Target, a DUF2442 domain-containing protein from Alphaproteobacteria: MSTLEIDVGDIRPVAVEFTADELVVTLADGRRIATPLDWYPSLLHASAAARTNFELMPMGIHWPELDEDLGIAGMLRGRSATRASQA

Starting minibinder, 85 residues: SSIREVEIYKASSFEEAIEVVREVFKKAGIPEEELNRIRRKLAKHPEPGKIEVKFLFSSEGILFVEIEDEERKGPLVEAFFEIPQ

Structure prediction before any mutation:
Amino acid sequence: MSTLEIDVGDIRPVAVEFTADELVVTLADGRRIATPLDWYPSLLHASAAARTNFELMPMGIHWPELDEDLGIAGMLRGRSATRASQA
Amino acid sequence: SSIREVEIYKASSFEEAIEVVREVFKKAGIPEEELNRIRRKLAKHPEPGKIEVKFLFSSEGILFVEIEDEERKGPLVEAFFEIPQ
């Protein structure tokens, strides 16, 4: 086990938007991150109502109807080219 | 800041990873039935040989659990939980 403290105040999500094929998250520090929706099949296939029923969390987003959670730190870390093909 | 602490553990099986989560949930006061969300999310994946379990604690009473296959470099589980008062 290891423990460390980190400051993630700049990565708090403040807005969530959907395009035809992307999830776009705006962070408190002004950055916008776009992720392909097909990496999140539950979001891709969800109704408009279920998609917009989300909760902004200190370090990510929770969709209660879909039981889907997305962490901002992971989005910023990105995915390796090999890993991205497996999503 | 929103995140106050990160705890990181290693595991070599889903069973071991679930036990790590169980112990953290117990200390945090999170009901054991919440483990079922972890089990459901893990069930979507084949079992890897090397697992990392991360716990991100926020100052707002939220725990984020990330379980990752170390060899594939990506999350198998991402899940938020409320820490009881």
């Amino acid at each position: 086990m290891s423990t460390l403290e980190i400051d993630v105040g700049d990565i708090r999500p403040v807005a969530v938007e959907f395009t035809a094929d992307e999830l776009v998250v705006t962070l408190a520090d002004g950055r916008r991150i776009a992720t392909p929706l097909d990496w999140y099949p539950s979001l891709l296939h969800a109704s408009a109502a279920a998609r917009t029923n989300f909760e902004l969390m200190p370090m990510g987003i929770h969709w209660p109807e879909l039981d889907e959670d997305l962490g901002i730190a992971g989005m910023l870390r990105g995915r390796s080219a090999t890993r991205a093909s497996q999503a | 800041s929103s995140i106050r602490e990160v705890e990181i553990y290693k595991a070599s099986s889903f069973e071991e990873a679930i036990e790590v989560v169980r112990e953290v949930f117990k200390k945090a006061g999170i009901p054991e039935e919440e483990l079922n969300r972890i089990r459901r999310k893990l069930a979507k994946h084949p079992e890897p040989g090397k697992i990392e379990v991360k716990f991100l604690f926020s100052s707002e009473g939220i725990l984020f659990v990330e379980i990752e296959d170390e060899e594939r470099k990506g999350p198998l589980v991402e899940a938020f939980f409320e820490i009881p008062q």

The site on the target comprised its extended N-terminus, a nonpolar patch from Met57 to Ile61, the acidic stretch Asp67–Glu68–Asp69, and an arginine-rich region beginning at Arg77. In the starting design, binder strand 1 paired with the target's N-terminus, helix 2 faced the acidic stretch, and strands 3 and 4 covered the nonpolar patch. None of these binders was made or assayed; all structures and binding effects were computed.

The first mutant carried Tyr9→Gln in strand 1, where the tyrosine lay against target Met1. With this substitution, the binder was predicted to bind about as well as before. Gln9 made no persistent contact, suggesting that packing at the very tip of the target contributed little. The starting design remained the parent sequence, the best design so far and the basis for the next mutant.

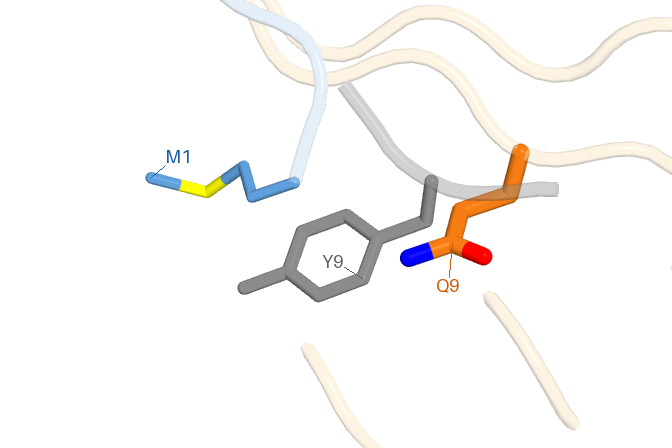
Tyr9→Gln beside target Met1, with the old side chain in gray, the new one in orange and target residues in blue. Each close-up shows one of several predicted models, with close polar atoms joined by dashes; the text follows the consensus of the predictions, so the two can differ.

Ile3→Trp altered a loop residue that contacted target Ile6, Val8 and Met59. Relative to the parent sequence, predicted binding was weaker. Tryptophan retained only the Met59 contact, perhaps because its broad ring could not fit where the smaller, branched isoleucine had sat.

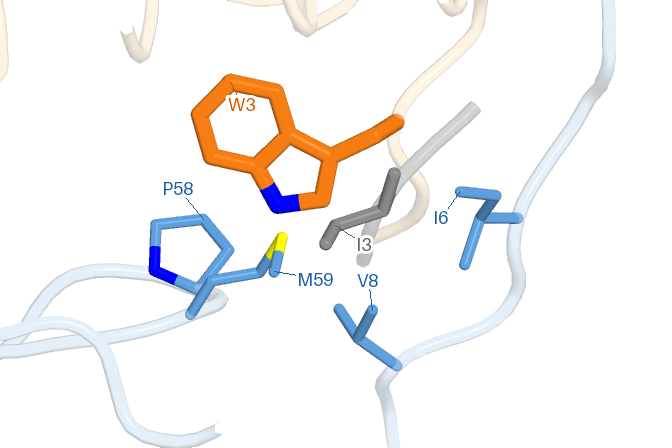
Ile3→Trp with target Ile6, Val8, Pro58 and Met59.

In the same loop, Ser2→Pro replaced a serine resting on target Pro58. The substitution improved predicted binding and was carried forward. Proline kept that contact and also reached target Ile11, Arg12 and Met59, although binder Ile3 lost target Ile6 and binder Phe80 lost target Ile61. The compact ring probably supplied nonpolar surface while stiffening the loop.

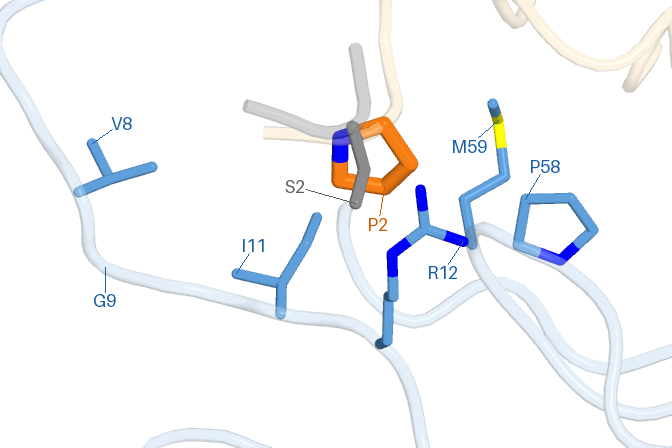
Ser2→Pro with target Ile11, Arg12, Pro58 and Met59.

Phe64→Tyr added a hydroxyl to a strand 3 ring seated on target Met59, Leu70 and Gly71. This mutant was expected to fall short of the parent sequence in binding. Tyr64 kept Met59 and Gly71 but ceded Leu70 to binder Phe80, and binder Pro2 lost target Met59. A polar hydroxyl may have been difficult to accommodate against this nonpolar surface.

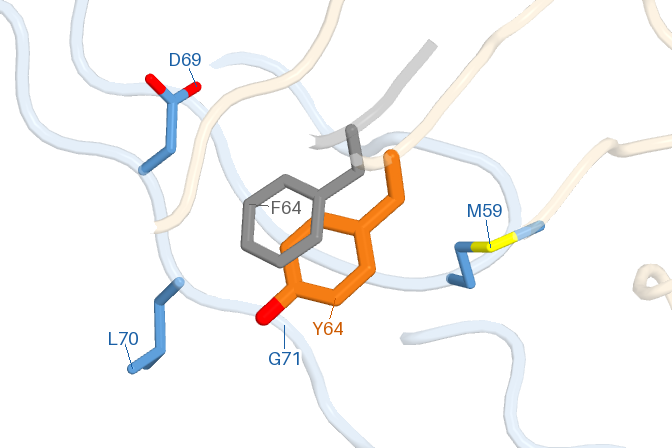
Phe64→Tyr with target Met59, Leu70 and Gly71.

Lys41→Arg changed a helix 2 lysine that hydrogen-bonded to the backbone of target Asp67 and formed a salt bridge with Asp69. Given arginine, the binder was expected to bind much as before, and lysine was retained. Arg41 preserved both interactions and added a salt bridge to Asp67, but binder Arg37 lost its own bridge to that residue, so the changes may have cancelled.

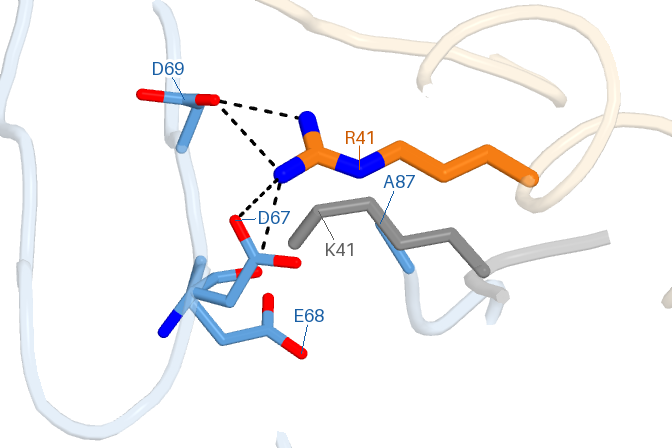
Lys41→Arg with target Asp67, Glu68 and Asp69.

Phe64→Thr again replaced the ring covering target Met59, Leu70 and Gly71. Against the parent sequence, computed binding was far weaker. The mutant could not be placed reliably on the target, so its contacts were unknown. Threonine suits a strand, but was probably too small and polar to stand in for the phenyl ring.

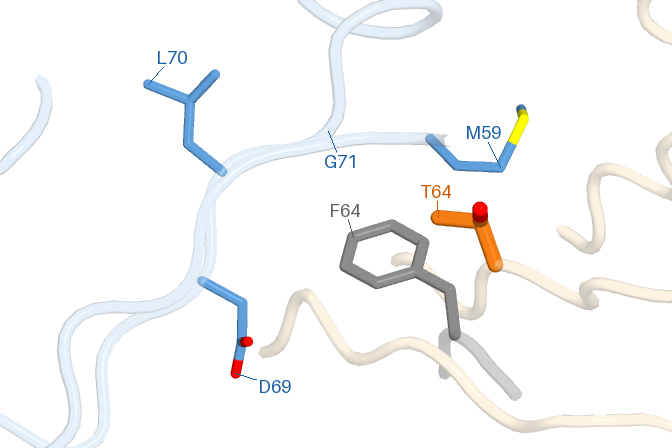
Phe64→Thr with target Met59, Asp69, Leu70 and Gly71.

Glu66→Tyr and Glu78→Tyr were introduced together, in strands 3 and 4. Glu66 had formed a salt bridge with target Arg77, and Glu78 had hydrogen-bonded to target Tyr40 and the Gly71 backbone. The pair greatly weakened predicted binding, and no dependable model of the complex emerged. Lost polar interactions or added bulk could have been responsible, at either position or both.

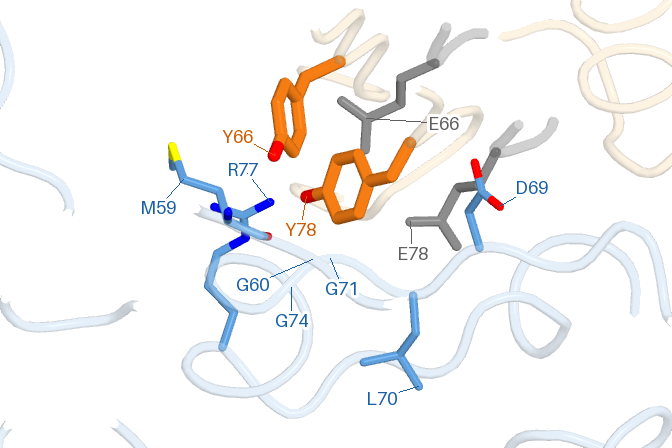
Glu66→Tyr and Glu78→Tyr with target Asp69, Gly71, Gly74 and Arg77.

Pro2→Tyr replaced the loop proline nestled among target Ile11, Arg12, Pro58 and Met59. The mutant was expected to bind far less well than the parent sequence. Tyr2 lay against target Asp7 instead. Although some contacts formed elsewhere, binder Glu60, Ile62 and Phe64 parted from target Arg12, Pro58 and Met59, respectively. The large ring apparently did not fit the proline's niche and disturbed the surrounding interface.

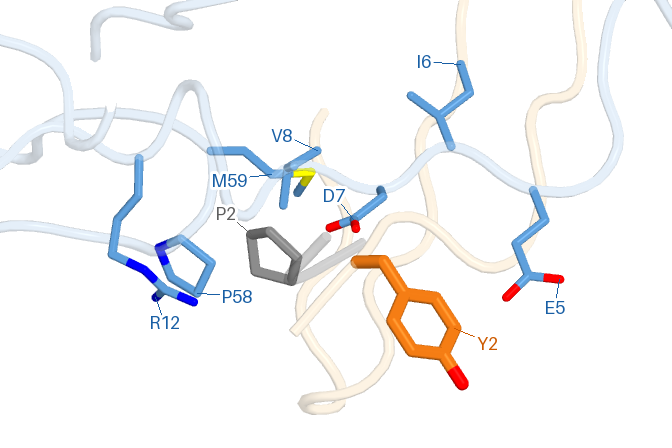
Pro2→Tyr with target Asp7, Arg12, Pro58 and Met59.

Lys54→Arg altered a strand 2 lysine that sat near target Arg77, another positive charge. With arginine there, the binder was predicted to bind better, and the substitution was kept. The like charges remained close, but Arg54 now packed against Arg77, and binder Phe80 regained target Ile61. Flat guanidinium groups can stack despite their charge, which may account for the gain.

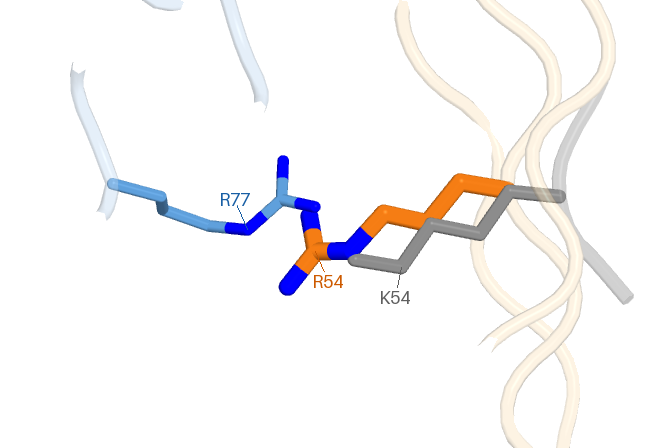
Lys54→Arg beside target Arg77.

Phe80→Met exchanged a strand 4 ring that spanned target Met57, Met59, Gly60, Ile61 and Asp69. Compared with the parent sequence, modelled binding was weaker. Methionine gained target His62 and a backbone hydrogen bond to Asp69 but lost Met59 and Gly60, and binder Leu56 also came away from Met59. A flexible chain probably covered this patch less effectively than a flat ring.

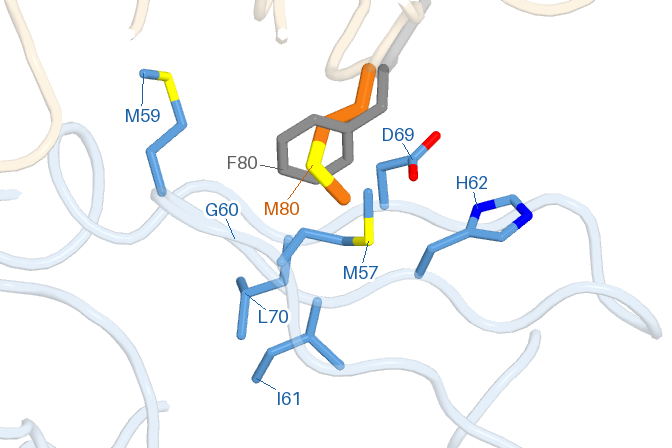
Phe80→Met with target Met57, Met59, Gly60, Ile61, His62 and Asp69.

The next mutant combined Ile8→Val and Pro75→Ile. Ile8, in strand 1, shared a backbone hydrogen bond with target Ser2, while Pro75, in strand 4, touched target Arg79. Together the substitutions improved predicted binding, and both entered the parent sequence. Val8 kept the bond to Ser2, whereas Ile75 contacted Arg79 and Ser80 and paired with the Ser80 backbone. Replacing proline provides a backbone NH, a plausible source of the gain, although neither substitution was examined alone.

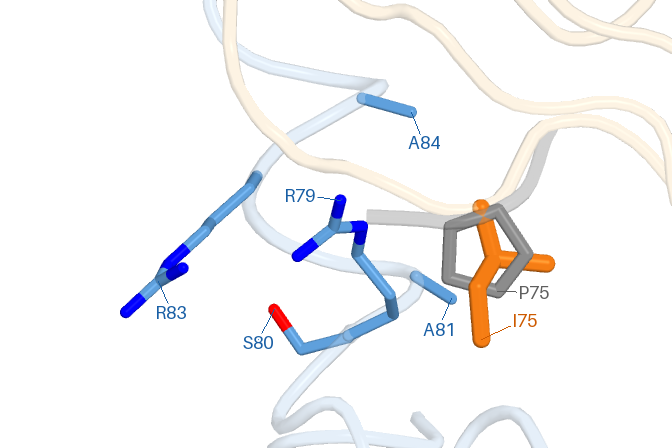
Pro75→Ile with target Arg79, Ser80 and Ala81.

Ile3→Met was paired with Ile75→Tyr. Ile3 had rested on target Ile11 and Met59, and Ile75 on target Arg79 and Ser80. The mutant was expected to trail the parent sequence in binding. Tyr75 kept its backbone pairing, reached target Gly74 and hydrogen-bonded to Arg77, but Met3 only grazed target Glu5, and binder Pro2 lost target Ile11, Arg12 and Pro58. Loosening of the binder's N-terminal loop may have outweighed the new contacts, though the two effects were not separated.

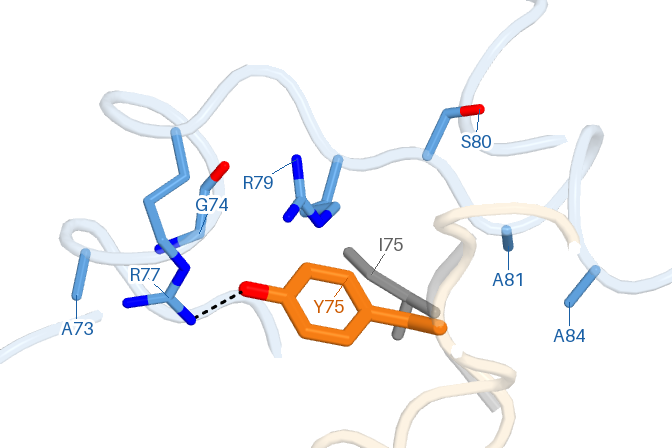
Ile75→Tyr with target Gly74, Arg77, Arg79 and Ser80.

Lys41→Tyr removed the helix 2 lysine bonded to the backbone of target Asp67. With tyrosine in its place, the binder was predicted to bind worse. Tyr41 still hydrogen-bonded to Asp67, but carried no charge. Since arginine had been tolerated, positive charge near the target's acidic stretch seemed to matter more than a hydrogen bond alone.

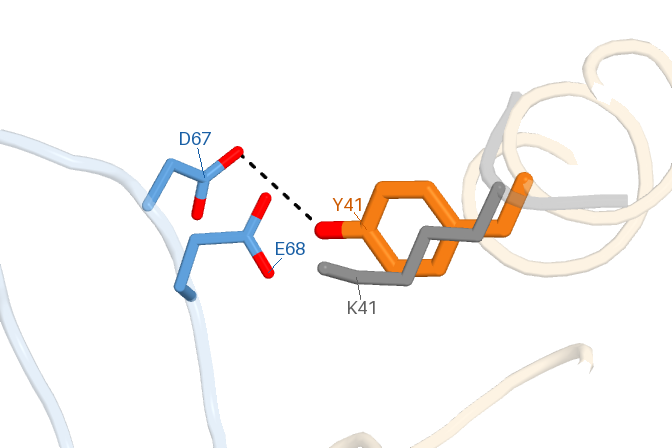
Lys41→Tyr with target Asp67 and Glu68.

Pro2→Lys and His45→Asn changed two loops. Pro2 had contacted target Asp10, Ile11, Arg12 and Pro58, while His45 had touched target Ala84 and hydrogen-bonded to Ser85. Set against the parent sequence, predicted binding was weaker. Lys2 found no lasting partner, Asn45 merely brushed Ser85, and the salt bridge from binder Glu60 to target Arg12 disappeared. This echoed the earlier loss of Pro2, but His45→Asn may also have contributed.

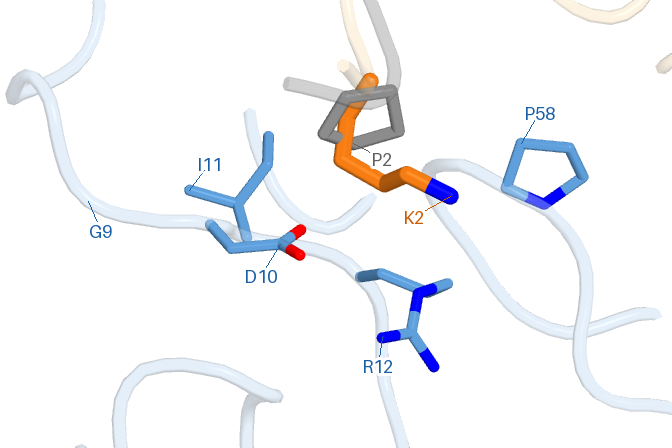
Pro2→Lys with target Asp10, Ile11, Arg12 and Pro58.

Gly74→Val and Glu78→Gln both lay in strand 4. Gly74 had made only glancing contact around target Arg79 and Arg83, while Glu78 had touched target Leu70 and bonded to the Gly71 backbone. The pair had little effect on predicted binding and was not adopted. Val74 met target Thr82 and Arg83, and Gln78 added a hydrogen bond to the backbone of target Asp69. The contacts did not explain why no benefit followed.

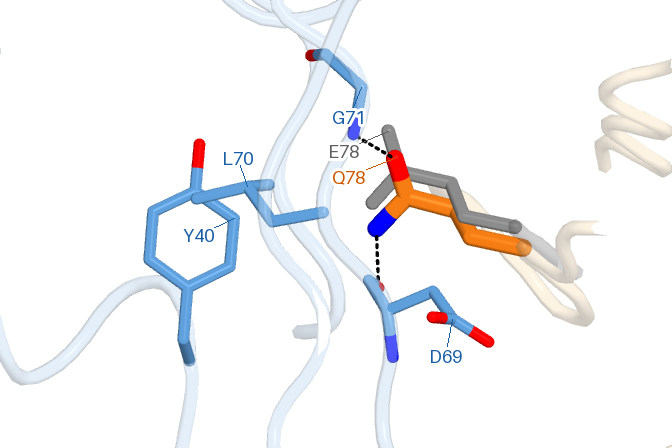
Glu78→Gln with target Tyr40, Asp69, Leu70 and Gly71.

Glu78→Gln then appeared with Ile75→Met. The glutamate had engaged target Leu70 and Gly71, and the isoleucine target Arg79 and Ser80. This mutant was expected to surpass the parent sequence in binding, and both substitutions were retained. Met75 no longer packed against Ser80 but kept the backbone pairing and the Arg79 contact, while Gln78 added packing against target Asp69. Removing a negative charge near that aspartate may have helped, but Gln78 had brought no gain alongside Val74, so neither substitution could be credited alone.

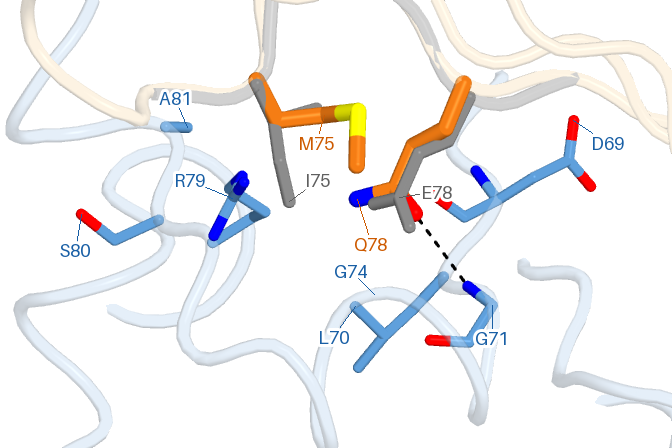
Ile75→Met and Glu78→Gln with target Asp69, Leu70, Gly71, Arg79 and Ser80.

Lys73→Tyr and Phe80→Asp also fell in strand 4, where Lys73 leaned on target Arg79 and Phe80 covered target Met57, Met59, Gly60 and Asp69. The combination sharply weakened predicted binding and left the binding mode uncertain. Aspartate would have put a negative charge on the nonpolar patch and beside target Asp69, a likely penalty, although the contribution of Tyr73 was unknown.

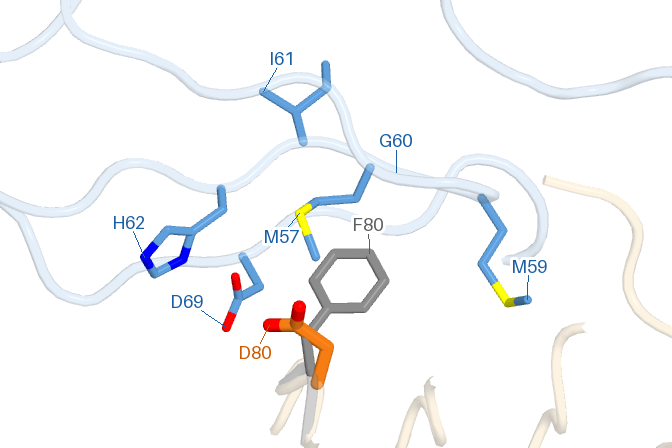
Phe80→Asp, overlaid on the pose of the parent sequence, with target Met57, Met59, Gly60 and Asp69.

Glu7→Lys reversed the charge of a strand 1 residue in marginal contact with target Ser2 and Thr3. The mutant was expected to bind less well than the parent sequence. Lys7 had no stable partner, and elsewhere binder Glu52 lost its salt bridge to target Arg77, binder Arg54 its packing against Arg77, and binder Gln78 its contact with target Asp69. The local contacts offered no clear explanation.

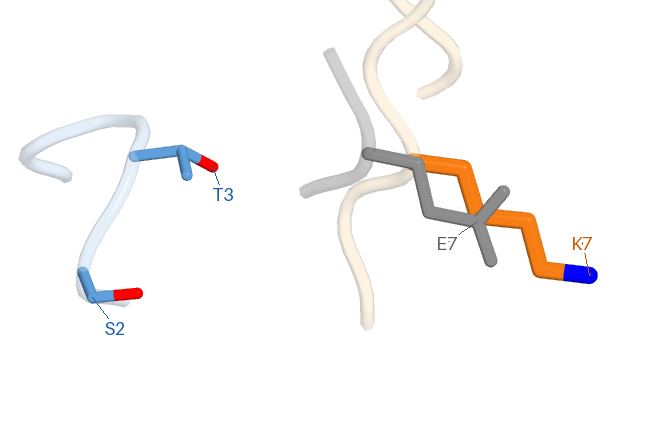
Glu7→Lys with target Ser2 and Thr3.

The best design overall differed from the start by Ser2→Pro, Ile8→Val, Lys54→Arg, Pro75→Met and Glu78→Gln. It was predicted to bind far better than the starting design, and its interface was modelled with confidence.

Final sequence: SPIREVEVYKASSFEEAIEVVREVFKKAGIPEEELNRIRRKLAKHPEPGKIEVRFLFSSEGILFVEIEDEERKGMLVQAFFEIPQ

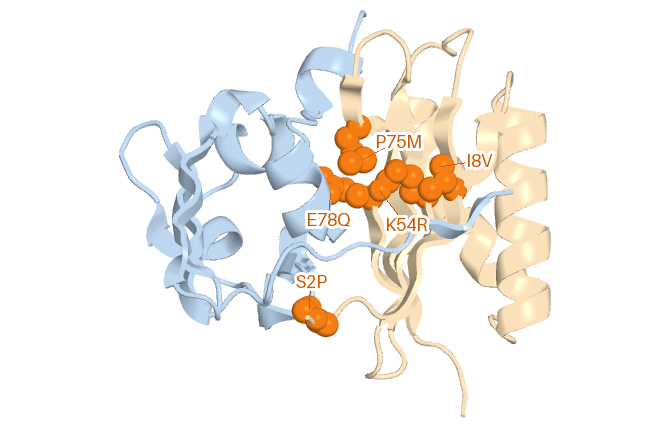
The final complex, with the target in pale blue, the binder in pale orange and side chains that differ from the start as orange spheres.

Taken together, the predictions favored a binder with phenylalanine at positions 64 and 80, covering the target's nonpolar surface around Met59. They also favored compact nonpolar residues in the binder's N-terminal loop, with Pro2 and Ile3 fitted against target Ile11, Pro58 and Met59. Backbone pairing flanked this core, joining binder Val6 and Val8 to target Leu4 and Ser2, and binder position 75 to target Ser80. Isoleucine or methionine at position 75 and glutamine at 78 featured in improved designs, though only within paired substitutions.

Among charged positions, the models favored lysine or arginine at binder position 41, facing the target's acidic stretch alongside binder Arg37 and Arg40. They preferred arginine to lysine at position 54, against target Arg77, which also formed salt bridges with binder Glu52, Glu66 and Glu68. They disfavored large aromatics at binder positions 2 and 3, hydroxyl-bearing residues at 64, loss of the ring at 80, tyrosine at 41, lysine at 7, and tyrosines at 66 and 78 together.